Student: The target is a DUF3052 domain-containing protein: MAERDYSGTPLTTKLGAKPGADVVVYFTTSQAELERRFAKLKRTLAAADGLWIAYPKRTSKLETDLTFASVQRIGLEAGLVDNKSIAFDDDWSAVRFVYRREDR

The starting nanobody is: EVQLVESGGRLVRTGGSLRLSCAASGFTVSSYAMGWFRQAPGKEREVVAAIYSSGDPTWHADFVKGRFTISRDNAKNTVYLQMNSLKPEDTAVYYCAADRNDVINILGRGAIYWGQGTQVTVSS

Computed backbone of the complex, before any changes:
């Protein structure tokens, strides 16, 4: 079953919240902004936390210069790894970043 | 001294509307991401809506999307939650919080300031 429609799914389930770990979501529309902020976002994460970067879908009316590829590249270059991508809602896609296992 | 004071919670019927207010003192609401959380008895606190320091974007959880709207009035240093089409499952204490990192922490663990909460009760 495709996971394109998360309506009705509890937020903690949609985002994979676990006891003892934070789930942080950062909504952005700008590649330059994300590039400037990613290091700080990473530093706010404990080893078990997940960081979701939400960016506008191609079909959204929200303007953006972000794509999946650019979000992925920025997170990988900052030293995290992406391990999940979802259609967050009608306007937003999101990619989850976590610390690499060796960095935990 | 920093304070966040929520108000506007009361008993309403299913389908009714309320507007919650979160008045801040000791800091400027536009300096932080501001969020509304709720907690029903026996349940974990959950994020409802958020607004970033820039005022854009805003975000609403799926279980309230289309029914609740977060907004901010910088001149009054106040954040609002407009709640429409209320359902019994919306019954909870609603809390306002400020997040130093200008992010949405789903469990609220990154929040540095919390209000005392305002009770919303929705009857059938």
């Amino acid at each position: 079953m495709a996971e394109r429609d998360y309506s009705g799914t509890p937020l903690t389930t949609k985002l994979g919240a676990k006891p003892g770990a934070d789930v942080v979501v950062y909504f952005t529309t700008s590649q330059a902004e994300l590039e400037r902020r990613f290091a700080k976002l990473k530093r706010t994460l404990a080893a078990a936390d997940g960081l979701w970067i939400a960016y506008p879908k191609r079909t959204s009316k929200l303007e953006t210069d972000l794509t999946f590829a650019s979000v992925q590249r920025i997170g990988l270059e900052a030293g995290l790894v992406d391990n999940k991508s979802i259609a967050f809602d009608d306007d937003w896609s999101a990619v989850r970043f976590v610390y690499r296992r060796e960095d935990r | 001294e920093v304070q966040l004071v929520e108000s506007g919670g009361r008993l309403v019927r299913t389908g009714g509307s309320l507007r919650l207010s979160c008045a801040a003192s000791g800091f400027t609401v536009s300096s932080y991401a501001m969020g509304w959380f709720r907690q029903a008895p026996g349940k974990e606190r959950e994020v409802v809506a958020a607004i970033y320091s820039s005022g854009d974007p805003t975000w609403h959880a799926d279980f309230v999307k289309g029914r609740f709207t977060i907004s901010r009035d910088n001149a009054k240093n106040t954040v609002y939650l407009q709640m429409n089409s209320l359902k019994p499952e919306d019954t909870a204490v609603y809390y306002c919080a400020a997040d130093r990192n200008d992010v949405i922490n789903i469990l609220g663990r990154g929040a540095i300031y919390w209000g005392q909460g305002t009770q919303v009760t929705v009857s059938s």

Tutor: All structures and effects of sequence changes here are computed predictions, not measurements.

Student: Numbering each chain sequentially, what does the replacement N101R in the binder's CDR3 do?

Tutor: Predicted binding is improved. N101 rests against target T44, and arginine keeps that contact while adding a salt bridge to target D22, a plausible source of the gain. This candidate becomes the running best.

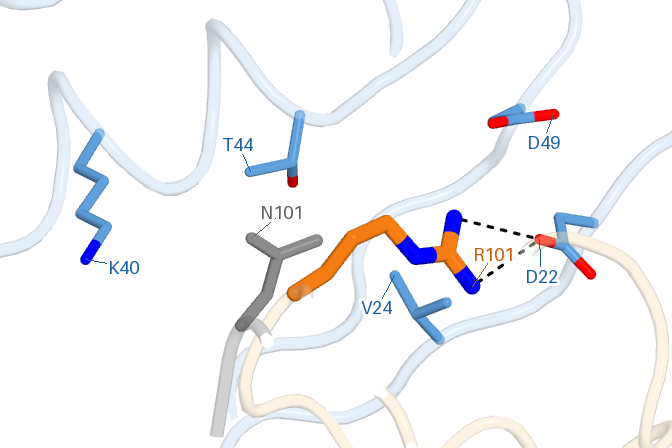
N101R is shown near target D22 and T44, with the old side chain gray, the new one orange and target residues blue. Each close-up shows one of several predicted models, with close polar atoms joined by dashes; the text follows the consensus of the predictions, so the two can differ.

Student: What about another arginine in that loop, N105R?

Tutor: That brings a large predicted loss. N105 hydrogen-bonds to target D22 and lies against target V24. With arginine, the model cannot place the binder reliably, so there are no new contacts to interpret. The site may need a compact polar side chain, and asparagine stays.

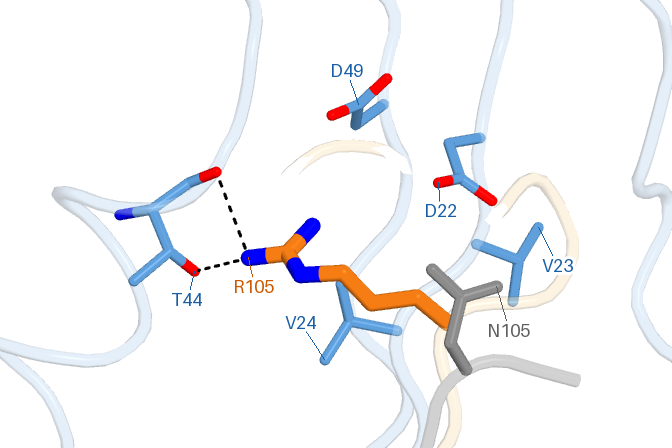
N105R is shown with target D22, V23 and V24.

Student: And I106L, next door?

Tutor: Predicted binding is essentially unchanged. Both isomers sit against target L11, L15 and V25. Leucine also reaches target F88, but the backbone hydrogen bond to target V23 disappears. This hydrophobic patch seems to accept either shape, and the running best keeps isoleucine.

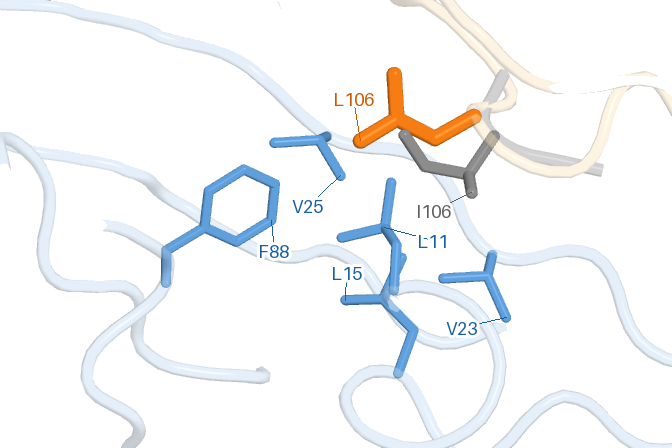
I106L is shown among target L11, L15, V23, V25 and F88.

Student: How does Y52F+I104V fare, changing CDR2 and CDR3 together?

Tutor: It gives a large predicted gain, and both replacements carry forward. Without the hydroxyl, binder residue 52 loses its hydrogen bonds to the backbone of target V25 and F27, but its ring still meets target Y26 and F27. Binder V104 keeps the backbone hydrogen bond to target V25 while giving up contact with F27. Elsewhere, binder S53 gains a hydrogen bond to target R37, and binder W59 reaches target W92. Smaller side chains may let the loops settle better, though neither replacement can be credited alone.

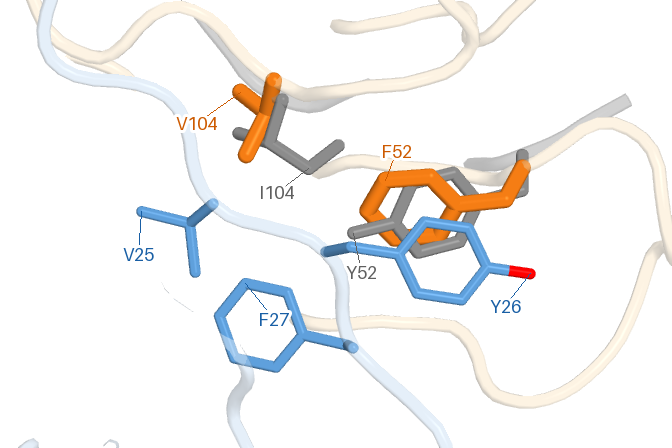
Y52F+I104V is shown beside target V25, Y26 and F27.

Student: What happens with F52D?

Tutor: By the model, this candidate is much less likely to bind. Phenylalanine lies against target Y26 and F27, whereas aspartate only grazes them, and binder S53 loses its bond to target R37. A short, charged group is probably a poor partner for these aromatic rings.

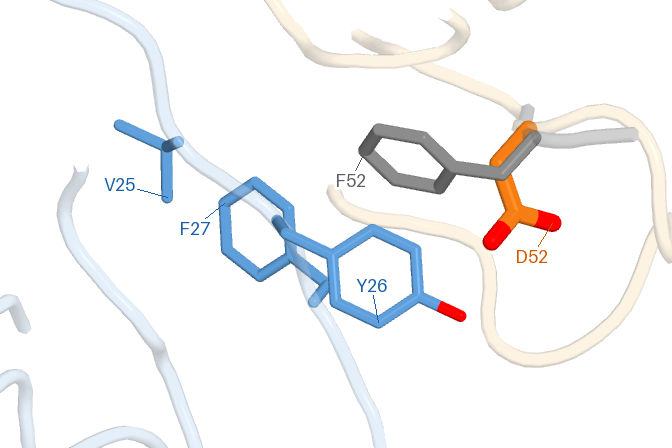
F52D is shown with target V25, Y26 and F27.

Student: And S53W, at the neighbouring CDR2 position?

Tutor: Predicted binding is sharply reduced. Serine's hydrogen bond to target R37 gives way to a glancing contact with target E33. Binder F52 also loses target Y26, and binder P57 loses target F27 and T28, suggesting that the bulky ring displaces CDR2. Serine stays.

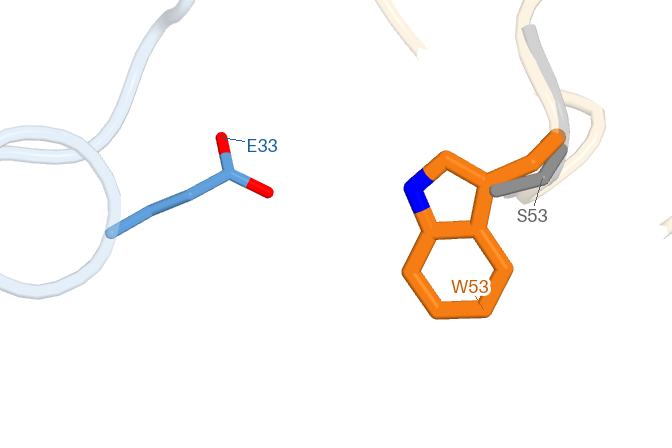
S53W is shown near target E33, with the old binder laid onto the new pose.

Student: What does W59I do, further along CDR2?

Tutor: It yields a predicted gain and joins the running best. Tryptophan touches target L11, F27, F88 and W92 and hydrogen-bonds to target D89; isoleucine keeps only F27. The pose shifts, bringing binder D62 against target P10, binder D102 against target Y26, and binder R101 into a backbone hydrogen bond with target R37. Some contacts go, including the bond from binder S53 to R37. The new seating may be more favourable, but the contacts alone do not explain the gain.

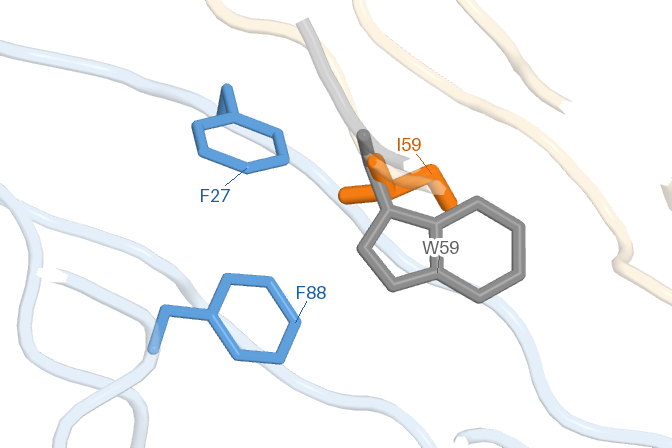
W59I is shown with target F27 and F88, with the old binder laid onto the new pose.

Student: How about S54I in the same loop?

Tutor: Predicted binding stays about level. Serine only brushes target W92, while isoleucine lies against target F27, T29 and W92. The extra nonpolar contact brings no evident benefit, so the running best keeps serine.

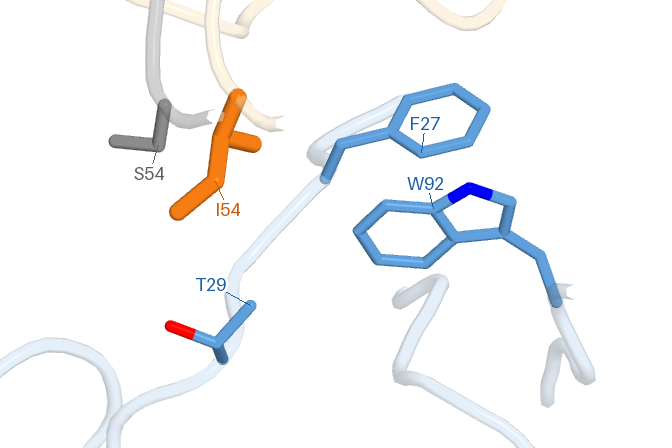
S54I is shown beside target F27, T29 and W92.

Student: What if R101D reverses that CDR3 charge?

Tutor: The predicted loss is large. Aspartate retains the backbone hydrogen bond to target R37 and even forms a salt bridge with target K40. However, binder D102 loses its backbone bond to target F27, and binder V103 loses target L41. The new charge pair may come at the expense of the neighbouring residues' fit, so arginine stays.

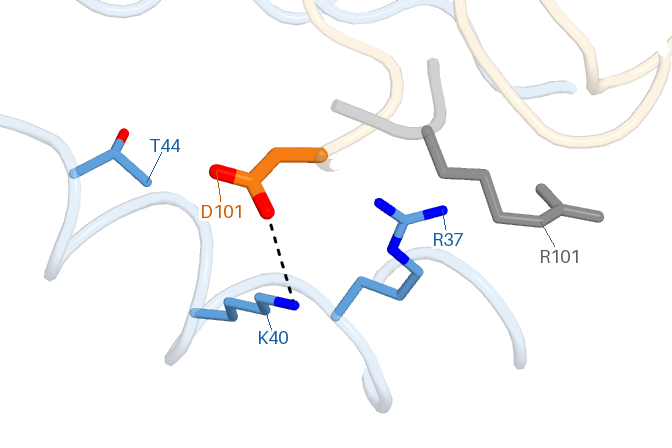
R101D is shown with target R37, K40 and T44, with the old binder laid onto the new pose.

Student: And V103N, also in CDR3?

Tutor: Predicted binding is greatly reduced. Valine nestles against target Y26 and L41. Asparagine touches both and adds target V24, so the problem is unlikely to be too little contact. More probably, its amide pays a cost for leaving water to sit on a mostly nonpolar surface.

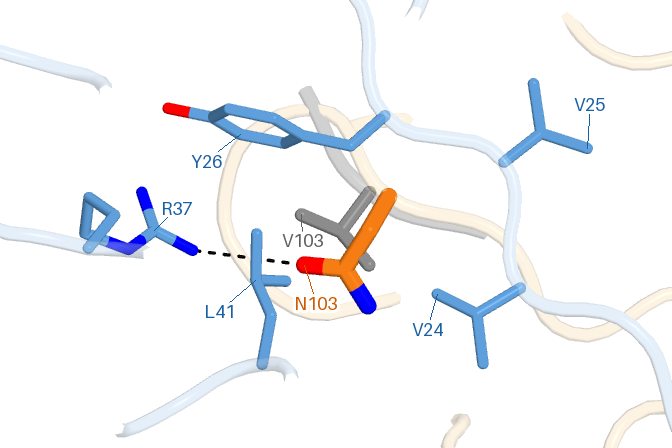
V103N is shown among target V24, Y26 and L41.

Student: Back in CDR2, what comes of P57V?

Tutor: The model makes it much less likely to bind. Proline and valine both contact target F27 and W92, so those contacts do not explain the result. Proline's ring restricts the backbone and may help hold the loop in shape.

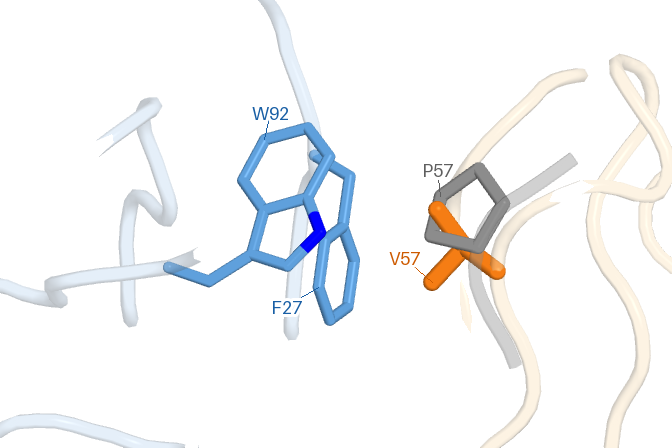
P57V is shown with target F27 and W92.

Student: How does F52Q compare with the running best?

Tutor: It shows a large predicted loss. Phenylalanine now lies against target V25 and F27; glutamine keeps F27 and hydrogen-bonds to its backbone. The pose shifts, and binder D102 trades its backbone bond with target F27 for a salt bridge with target R37. The new polar bonds apparently cannot substitute for the ring.

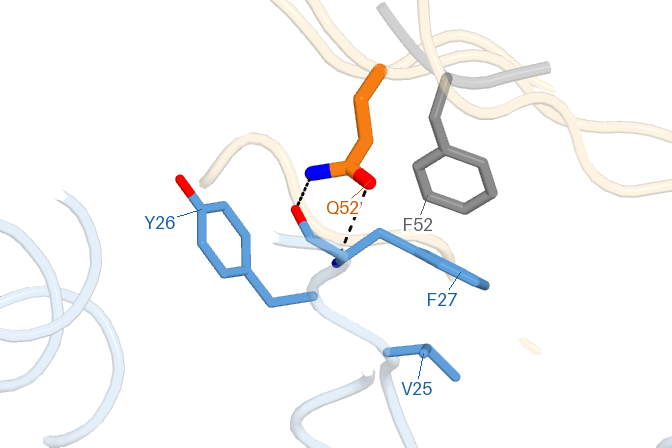
F52Q is shown beside target V25, Y26 and F27.

Student: And F52Q+R109K, adding a CDR3 replacement?

Tutor: Predicted binding is again far below the running best. Glutamine contacts target F27 as before. Lysine stays against target D22 but lacks arginine's salt bridge, and binder N105 loses its hydrogen bond to D22 too. Since F52Q alone already causes a large loss, lysine's share is unclear.

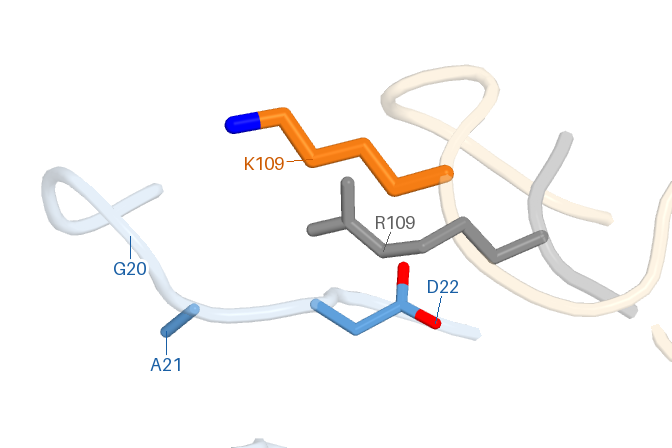
The R109K replacement is shown near target G20, A21 and D22.

Student: What does R109L do by itself?

Tutor: It strongly reduces predicted binding. Leucine still touches target D22 and makes a backbone hydrogen bond with it, but cannot form a salt bridge. With no contacts changing elsewhere, the missing charge pair is the likely cause.

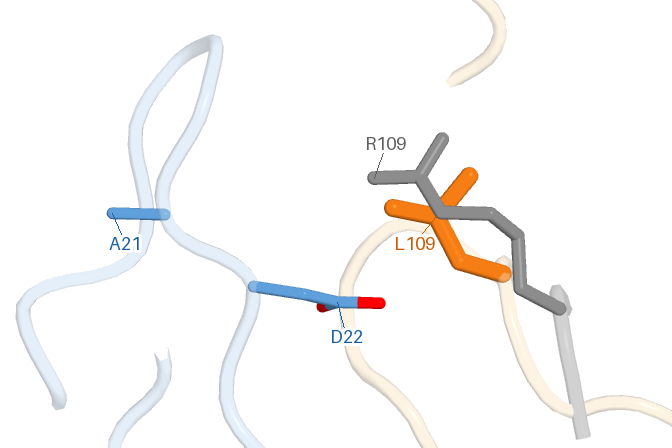
R109L is shown with target A21 and D22.

Student: How about V103T?

Tutor: That is a large predicted loss. Threonine resembles valine in shape, with a hydroxyl replacing a methyl. It keeps target Y26 but exchanges target L41 for V24, and binder D102 loses its backbone bond to target F27. Together with V103N, this suggests the position needs a nonpolar side chain.

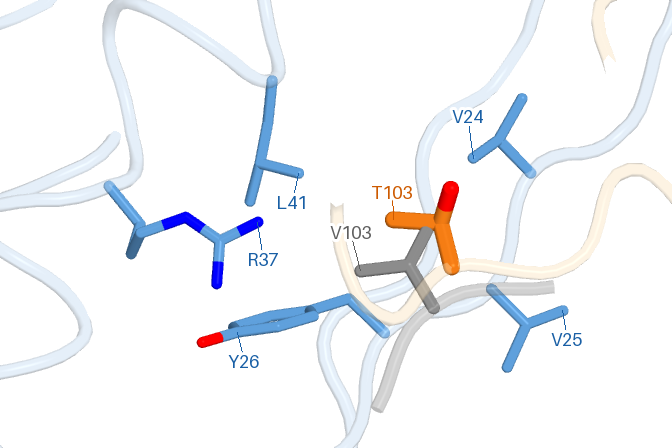
V103T is shown among target V24, Y26 and L41.

Student: What follows from R100E in CDR3?

Tutor: This candidate is far less likely to bind, by the model. Arginine only skims target V24, R37, L41 and T44, and glutamate makes no consistent contact. Yet binder D102 loses both target Y26 and its backbone bond to target F27. The charge reversal may act indirectly, by altering how the loop sits.

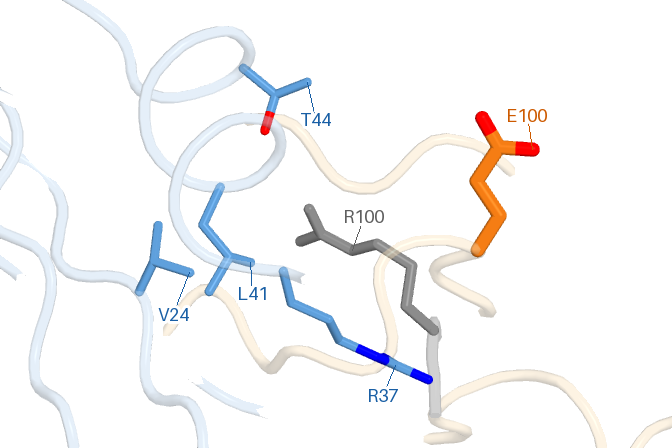
R100E is shown with target V24, R37, L41 and T44.

Student: And P57R in CDR2?

Tutor: Predicted binding is reduced. Proline meets target F27 and W92, while arginine keeps only W92. This fits a preference for proline, although the contacts do not explain why arginine costs less than valine.

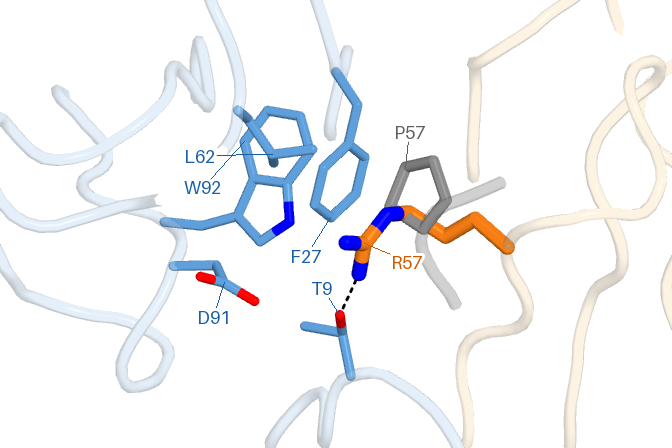
P57R is shown near target F27, D91 and W92.

Student: Which design is best overall?

Tutor: The one carrying Y52F+W59I+N101R+I104V, with a large predicted gain over the start and a confidently modelled interface: EVQLVESGGRLVRTGGSLRLSCAASGFTVSSYAMGWFRQAPGKEREVVAAIFSSGDPTIHADFVKGRFTISRDNAKNTVYLQMNSLKPEDTAVYYCAADRRDVVNILGRGAIYWGQGTQVTVSS

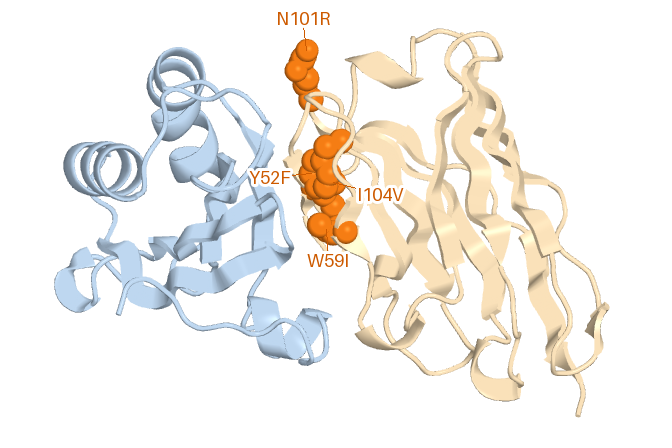
The whole final complex is shown with the target pale blue, the binder pale orange and side chains that differ from the start as orange spheres.

Student: So what does this target want from a binder?

Tutor: The predictions favor a CDR3 that runs along the target's strand, with binder D102, V104 and I106 making backbone hydrogen bonds to target F27, V25 and V23, respectively. They favor nonpolar side chains alongside: valine at binder position 103 against target Y26 and L41, and isoleucine or leucine at 106 near target L15. Target D22 is best served by a hydrogen bond from binder N105 and a salt bridge from binder R109. At binder positions 100 and 101, arginine is preferred to the acidic residues tried.

In CDR2, the predictions favor surrounding target F27 with phenylalanine at 52, proline at 57 and isoleucine rather than tryptophan at 59. They argue against aspartate or glutamine at 52, polar groups at 103, bulky replacements at 53 or 105, and removing the charge at 109. An added contact or salt bridge does not ensure a predicted gain, especially when the neighbouring backbone pairing is lost.